Side-chain substitutions in a minibinder against MsrA

The surface that the binder covers on peptide methionine sulfoxide reductase MsrA combines helices rich in aromatic residues with neighbouring loops. The binder is an 80-residue miniprotein that meets it with two helices. Because all structures here are modelled, every effect on binding is a prediction and not a measurement.

Target sequence: MEPETAVFAAGCFWGVEDIFRKVKGVRETAVGYAGGHTENPAYQDACTGRTGHAEAVQVKYDPEEVSYRELLEVFWSIHDPAQVNRQGPDVGSQYRSAIFYQDERQKELAEQSKKEEQERHSRPIATEIAPAGKFWKAEDYHQKYHEKHGIACHVPNLDAIRHLMK

Starting binder sequence: MSSSSSSEERLEEAEKKLEDYAFFFNQESDRYFKRIEVALKAGDEEEAERLFKQFETFYRKDYKELYRKWREVERAEEEQ

The two are predicted to dock like this:
């Protein structure tokens, strides 16, 4: 069976990719840009805030080993979804919280999970739930950056999702 | 009552410091990656590696400072 695809934005994609690539059942990850309206975006384009693109991670997973719902659990656990156009120390609309769904099933699951997650936050969750458009893969030097260089962005406490990690 | 107004001023000041430093940090990161991209497209692997090392030195120092400024925002938000 071919792996399924999920696309998430939860801040700096170096750290987000490193977490997702370590989830049981995740086969491949890629970092890139999604959710905007410009074509062929580069890093500097995302920094302008006018492209609409978020830093995003594309996750290819085996649905027999990990569910989309479990990937959503990882997503909600690794960032503060109530922040607007920022994620911790990383300031800019490219660091916003977003779920880019591939089909109606993912949309329904994402919307339900957001409703449930809101109960854990006193401020409104700002996460964008939008249909996936084209995923613009970032340059190779951004891929698996933490694995290659030992440098990562802000990394949250992973205790709540440890059972999902390799 | 005046401590509430003072708390708002501390939050605004912390947010401004974070935003100003983030602008600097984003600009410098962008400059490094532009130079790295040029080197890689030219096939100059030695220059690309040199630039990656310079970026990593910058990142390890300046991201800590960015993180510290964010922590000050977080503390100020807790006072609200």
């Amino acid at each position: 069976m071919e792996p399924e695809t999920a696309v998430f934005a939860a801040g700096c994609f170096w750290g987000v990719e490193d977490i997702f690539r370590k989830v049981k059942g995740v086969r491949e990850t890629a970092v890139g840009y999604a959710g905007g309206h410009t074509e062929n975006p580069a890093y500097q384009d995302a920094c302008t805030g006018r492209t609409g693109h978020a830093e995003a991670v594309q996750v290819k997973y085996d649905p027999e080993e990990v569910s989309y719902r479990e990937l959503l659990e990882v997503f909600w656990s690794i960032h503060d979804p109530a922040q607007v156009n920022r994620q911790g120390p990383d300031v800019g609309s490219q660091y916003r919280s977003a779920i880019f769904y591939q089909d109606e099933r993912q949309k329904e699951l994402a919307e339900q999970s957001k409703k449930e997650e809101q109960e854990r936050h006193s401020r409104p969750i700002a996460t964008e739930i939008a249909p996936a458009g084209k995923f613009w893969k970032a340059e190779d030097y951004h891929q698996k950056y933490h694995e290659k260089h030992g440098i990562a962005c802000h990394v949250p406490n992973l205790d709540a999702i440890r059972h999902l990690m390799k | 009552m005046s401590s509430s107004s003072s708390s708002e001023e501390r939050l605004e000041e912390a947010e401004k410091k974070l935003e100003d430093y983030a602008f600097f940090f984003n600009q410098e990161s962008d400059r490094y990656f532009k130079r790295i991209e040029v080197a890689l497209k030219a096939g100059d692997e030695e220059e690309a590696e040199r630039l990656f090392k310079q970026f990593e030195t910058f990142y390890r120092k300046d991201y800590k400072e960015l993180y510290r400024k964010w922590r000050e925002v977080e503390r100020a938000e807790e006072e609200q």

The binder's first helix runs from target V91 past Q44 to Y141. Its second lies along target W14, H149 and I151 and reaches the loop bearing R86, P89 and D90. Substitutions always refer to the binder. Each trial is built on, and compared with, the best design so far, called the reference.

1. Following L18F+E77H, predicted affinity for the target decreases relative to the reference. In the first helix, L18 rests against target V91, while E77 in the second forms a salt bridge with target R86. Phenylalanine adds bulk and histidine removes the negative charge, but the variant has no reliable pose to show whether either matters. The starting design remains the reference.

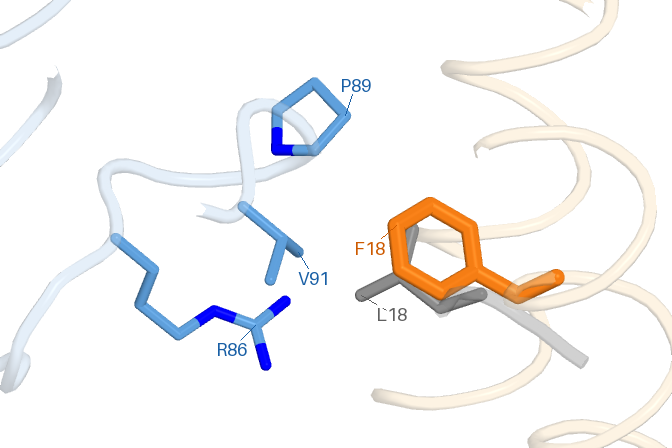
L18F near target R86, P89 and V91, with the old side chain in gray, the new one in orange and target residues in blue. Throughout, dashed lines are the polar contacts of just the one model drawn; a bond that most other predictions lack is treated as absent in the text.

2. Y59M+W70I is likely to be strongly detrimental to predicted binding and is set aside. Both positions lie in the second helix, where Y59 covers target W14 and I151, and W70 covers G88, P89 and H154. The variant cannot be placed confidently. Its side chains remain hydrophobic, so the loss of broad, flat rings is a possible cause.

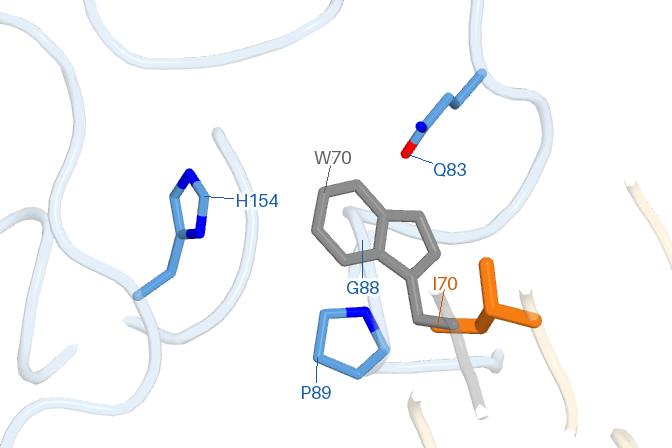
W70I with target Q83, G88, P89 and H154.

3. After E56D+Y63I, the modelled interface is plausibly less stable, and the reference stays. Binder E56 hydrogen-bonds to target H149 and touches I151. Y63 lies against target P89, D90 and C153, bonding to D90 and the H154 backbone. No dependable pose emerges, although aspartate's shorter reach and isoleucine's lack of a polar group could each cost hydrogen bonds.

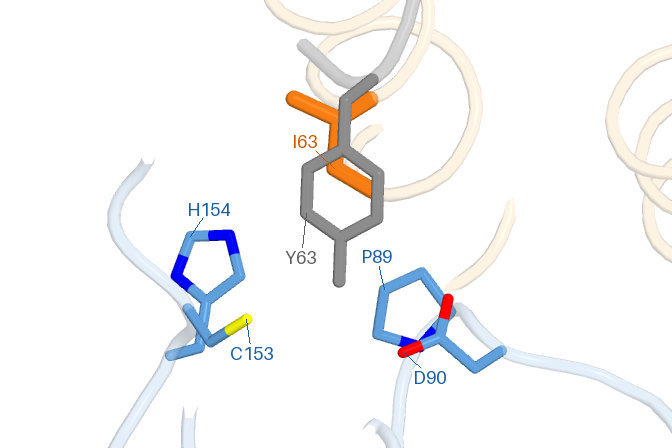
Y63I with target P89, D90, C153 and H154.

4. Checked in silico, E37Y+Y63R looks neutral and is not adopted. First-helix E37 sits near the like charge of target E139; tyrosine removes that charge but only grazes Q44. R63 forms a salt bridge with target D90 and bonds to the C153 backbone, while binder L66 and Y67 lose their contacts with P89 and H154. Arginine may substitute for tyrosine because it, too, offers D90 a polar partner.

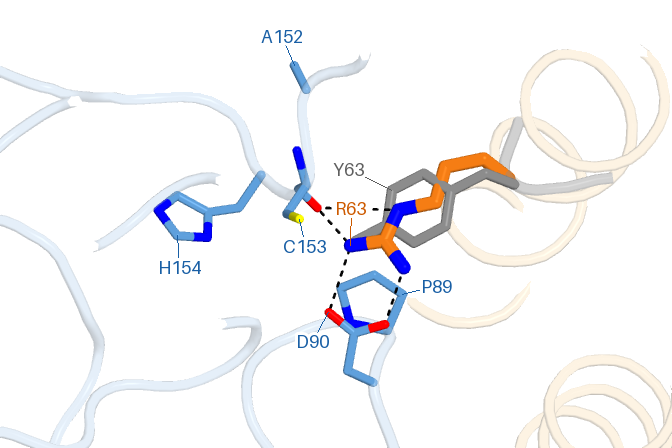
Y63R with target P89, D90, A152, C153 and H154.

5. Predicted affinity is maintained following F52L+Y67M, leaving the reference unchanged. In the second helix, L52 gives up phenylalanine's contact with target Y141 and only brushes Y145. Flexible M67 keeps tyrosine's contact with target H154 and adds P89. Neither ring appears essential, although a small loss and gain could be cancelling.

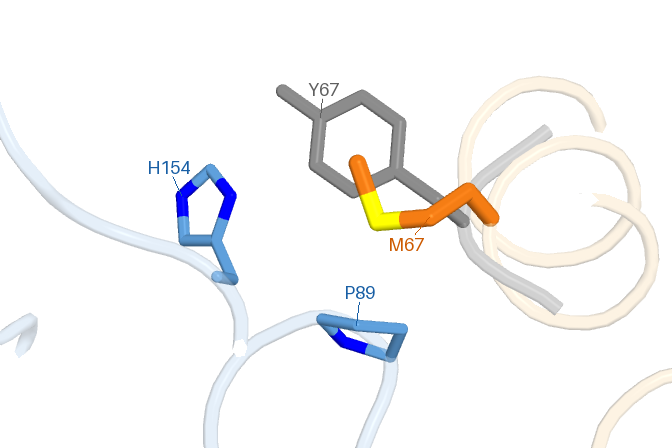
Y67M with target P89 and H154.

6. E37D+E56H is likely to be strongly beneficial for predicted binding and becomes the reference. D37 remains near target E139, but now packs against Y141 and hydrogen-bonds to it and Q44. H56 exchanges glutamate's bond to target H149 for one to Y145, and nestles against Y145, H149 and I151. A ring that can also hydrogen-bond plausibly suits this aromatic patch, though the trial does not separate the two contributions.

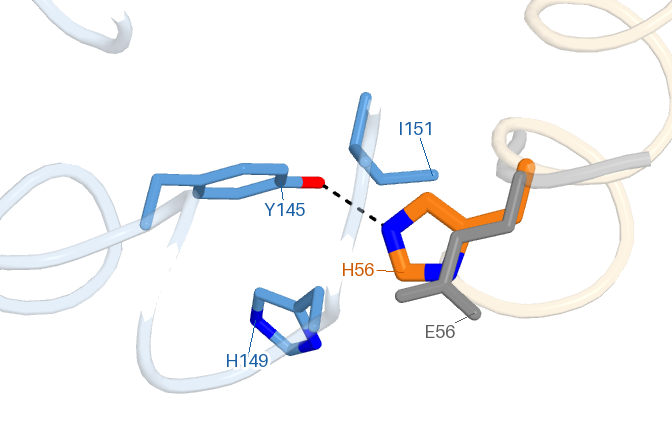
E56H with target Y145, H149 and I151.

7. The modelled interface after F33H+F55M is plausibly less stable, so the pair is dropped. First-helix F33 sits among target W14, Y43, Y141 and H142; histidine retains most of this packing and hydrogen-bonds to Y141. Second-helix M55 barely reaches target W14, which phenylalanine covered. Binder D37 also loses its bond to Y141, and Y59 and Y63 lose contact with I151 and C153. The new polar contacts apparently cannot offset the looser fit.

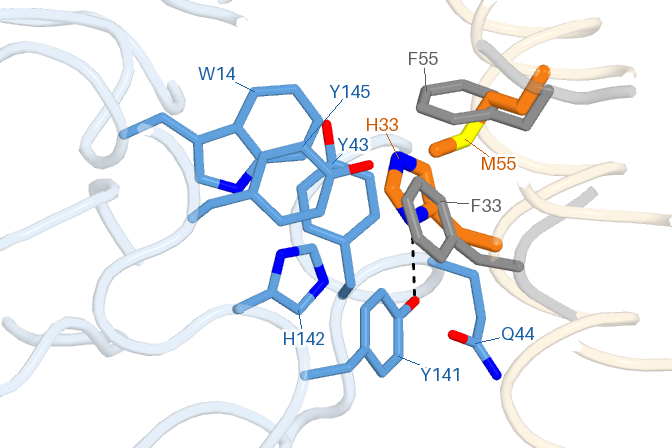
F33H+F55M with target W14, Y43, Y141, H142 and Y145.

8. In silico, R60M+L66F looks like a large setback and is not kept. In the second helix of the reference, R60 only skims target H149 and I151, while L66 rests on P89. Phenylalanine might crowd that loop, or the lost charge might matter, but without a trustworthy pose the contacts cannot explain so large a decline.

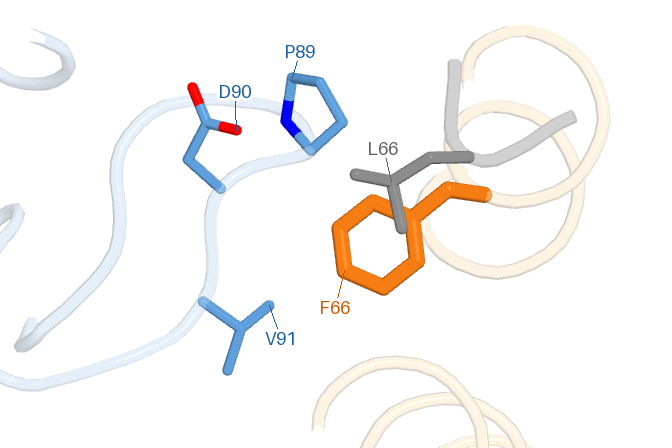
L66F with target P89, D90 and V91.

9. Following F33L+E77L, predicted affinity holds at the level of the reference, which is retained. L33 keeps target Y43 and Y141 but loses W14 and H142, and L77 abandons the R86 salt bridge, merely grazing R123. Binder F52 gains target Y145 and H149, while I36 packing and the D37 bond to Y141 disappear. The salt bridge therefore seems dispensable, and leucine tolerable at position 33.

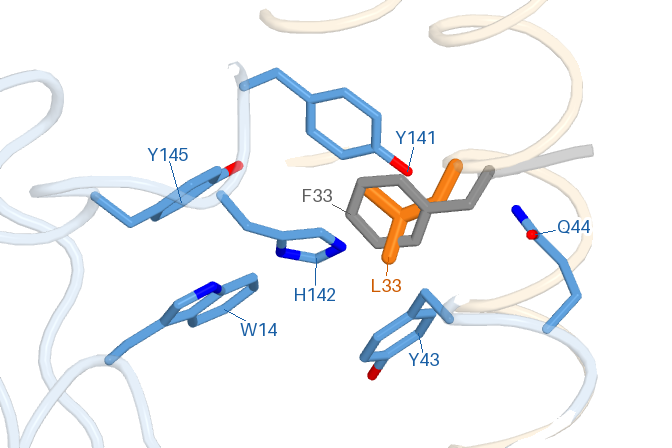
F33L with target W14, Y43, Q44, Y141, H142 and Y145.

10. L18Y+F33A is likely to be highly detrimental to predicted binding and is discarded. The variant has no convincing pose. Alanine would leave the target's aromatic cluster around Y141 largely unfilled, while tyrosine brings bulk and a hydroxyl to the leucine site beside target V91. Either could be responsible, and both aromatic replacements of L18 so far accompany a decline.

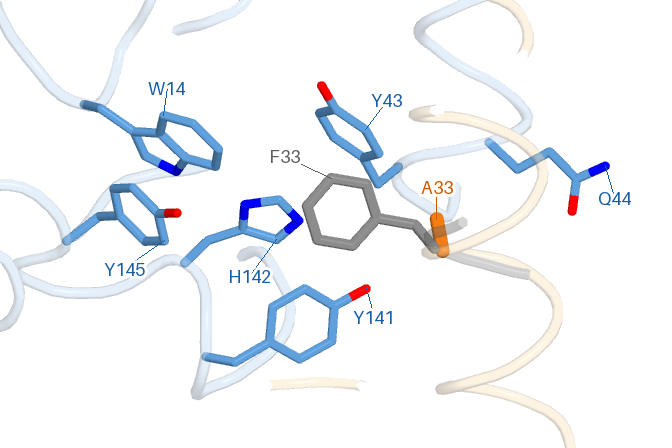
F33A with target W14, Y43, Q44, Y141, H142 and Y145.

11. After S29K+D30G, the modelled interface is plausibly more stable, and this design becomes the reference. In the first helix, S29 has no persistent target contact, whereas K29 lies along target Y43 and C47 and hydrogen-bonds to Y43 and Y95. G30 gives up most of aspartate's contact with Q44, and binder F33 gains target Y145. Lysine's long chain and terminal amine offer a likely explanation, although glycine may contribute by making room.

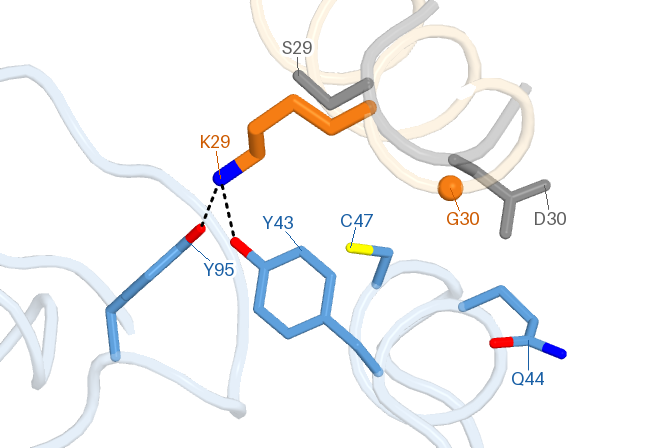
S29K+D30G with target Y43, Q44, C47 and Y95.

12. Computationally, E28Q+W70Y looks about even with the reference and is not carried forward. First-helix position 28 makes no lasting target contact as either residue. Y70 keeps target G88 and P89 but loses H154, while binder Y67 picks up P89. A smaller aromatic ring seems sufficient to cover this loop.

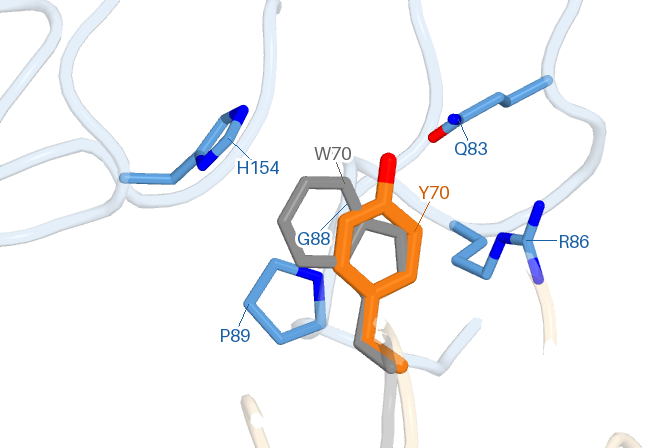
W70Y with target Q83, R86, G88, P89 and H154.

13. Predicted affinity following F52L+W70Y is again maintained, and the reference stands. L52 leaves target Y141 for slight contact with Y145 and H149. Y70 once more covers G88 and P89 without H154, and binder Y67 gains P89. Each substitution has now proved neutral with different partners, which supports tolerance at both positions.

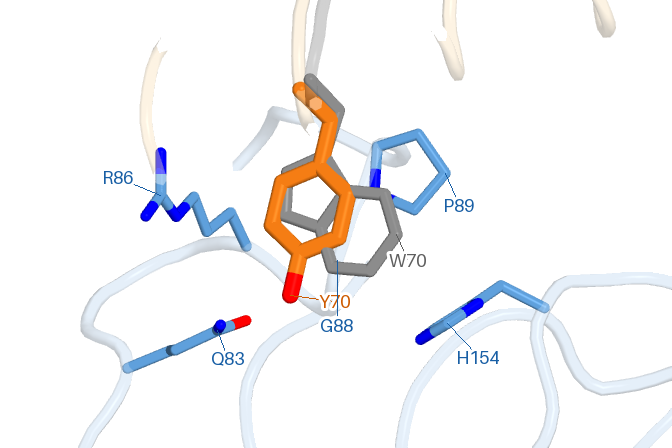
W70Y with target Q83, R86, G88, P89 and H154.

14. K34I+F52Y is likely neutral for predicted binding and is not taken up. In the first helix, I34 touches target Q44 as lysine does, suggesting that this contact needs no charge. Y52 shifts from target Y141 to H149. Binder K29 loses C47 and I36 loses Y141, with no evident net cost.

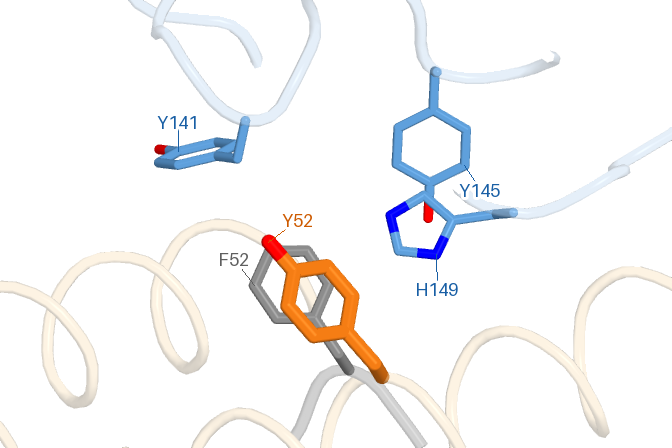
F52Y with target Y141, Y145 and H149.

15. The modelled interface after F33I+L40R is plausibly less stable, and the reference is kept. I33 retains the aromatic cluster except for target Y145, while first-helix R40 scarcely touches the Y141 ring that leucine covers. Binder F52 gains H149, but H56 loses it, K29 loses C47, and D37 loses its bond to Y141. Since L33 was tolerated with sparser packing, isoleucine's branched shape or arginine's charge is a likelier cause than lost contact at position 33.

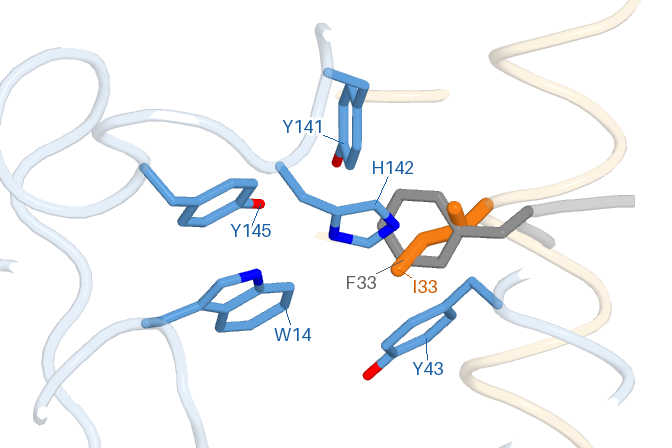
F33I with target W14, Y43, Y141, H142 and Y145.

16. Evaluated in silico, D37S+Y59F looks equivalent to the reference and does not replace it. S37 sheds the charge near target E139 but also the hydrogen bond to Y141, which it hardly touches. F59 covers target W14 and I151 as tyrosine does, so the hydroxyl seems unnecessary. The tolerance of serine hints that H56 supplies much of the gain in trial 6.

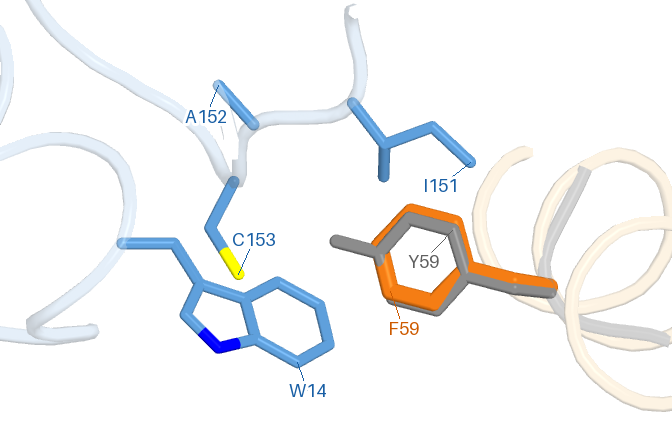
Y59F with target W14, I151, A152 and C153.

17. Following K34R+F52L, predicted affinity is essentially unchanged, as is the reference. R34 preserves lysine's charge and its contact with target Q44. L52 again trades Y141 for a glancing approach to Y145 and H149. Both positions appear to accept varied side chains.

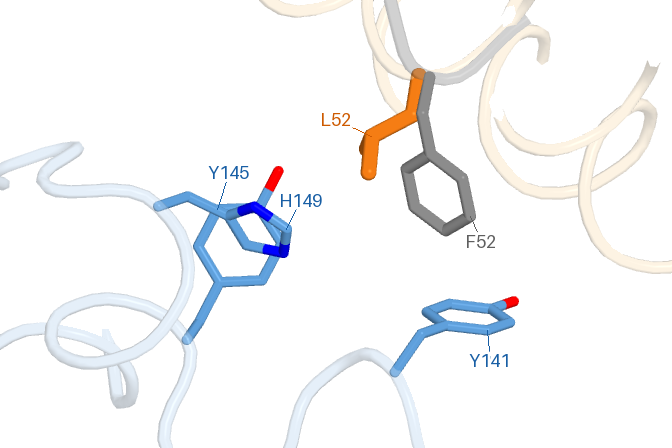
F52L with target Y141, Y145 and H149.

18. F33I+Y59D is likely to be severely detrimental to predicted binding and is not retained. I33 now holds only target Y43 and Y141, and D59 makes no steady contact where tyrosine covered W14 and I151. Binder K29 loses C47 and its Y95 bond, and D37 loses its Y141 bond. New contacts from binder Q27, K29 and F52 do not compensate. The decline exceeds that with F33I in trial 15, suggesting that a short, charged side chain suits the nonpolar site at position 59 poorly.

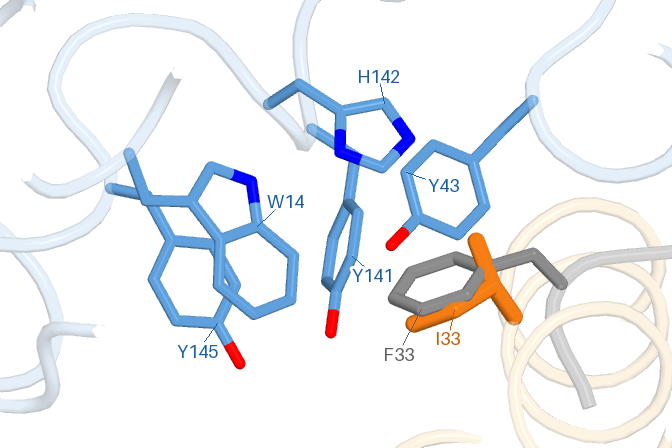
F33I with target W14, Y43, Y141, H142 and Y145.

The best design overall is that of trial 11, carrying S29K+D30G+E37D+E56H. It is predicted to bind far better than the starting design, and its interface is modelled with confidence.

Final binder sequence: MSSSSSSEERLEEAEKKLEDYAFFFNQEKGRYFKRIDVALKAGDEEEAERLFKQFHTFYRKDYKELYRKWREVERAEEEQ

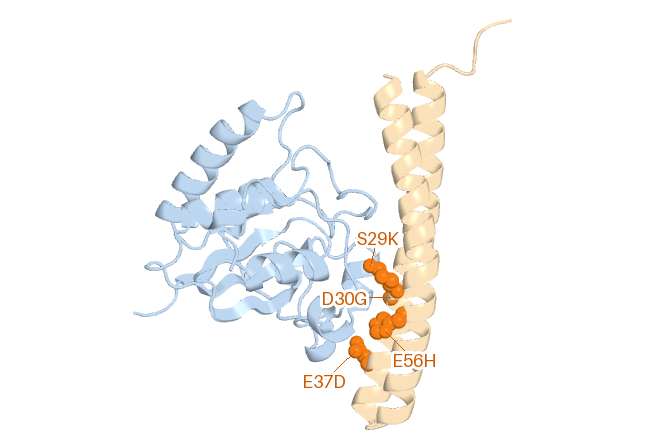
The final complex, with the target in pale blue, the binder in pale orange and side chains that differ from the start as orange spheres.

On this target, the predictions favor nonpolar cover for exposed rings, supplemented by side chains that both pack and hydrogen-bond. In the binder, these include histidine at 56 against target Y145, H149 and I151, and lysine at 29 reaching Y43 and Y95, introduced alongside D37 and G30 respectively. Position 33 favors phenylalanine, or tolerably leucine, in the target's aromatic cluster. Aromatic rings are preferred at 59, over W14 and I151, and at 70, over G88 and P89. Position 63 suits tyrosine or arginine as a partner for target D90. Binder positions 28, 34, 37, 52, 67 and 77 appear more permissive.

The predictions argue against small, polar or beta-branched residues at 33, non-aromatic residues at 59 and 70, and isoleucine at 63. They also favor leaving binder L18, L40, F55, R60 and L66 in place and avoiding aspartate at 56. Because every substitution is tested in a pair, these preferences remain inferences, firmest where a pattern recurs with different partners.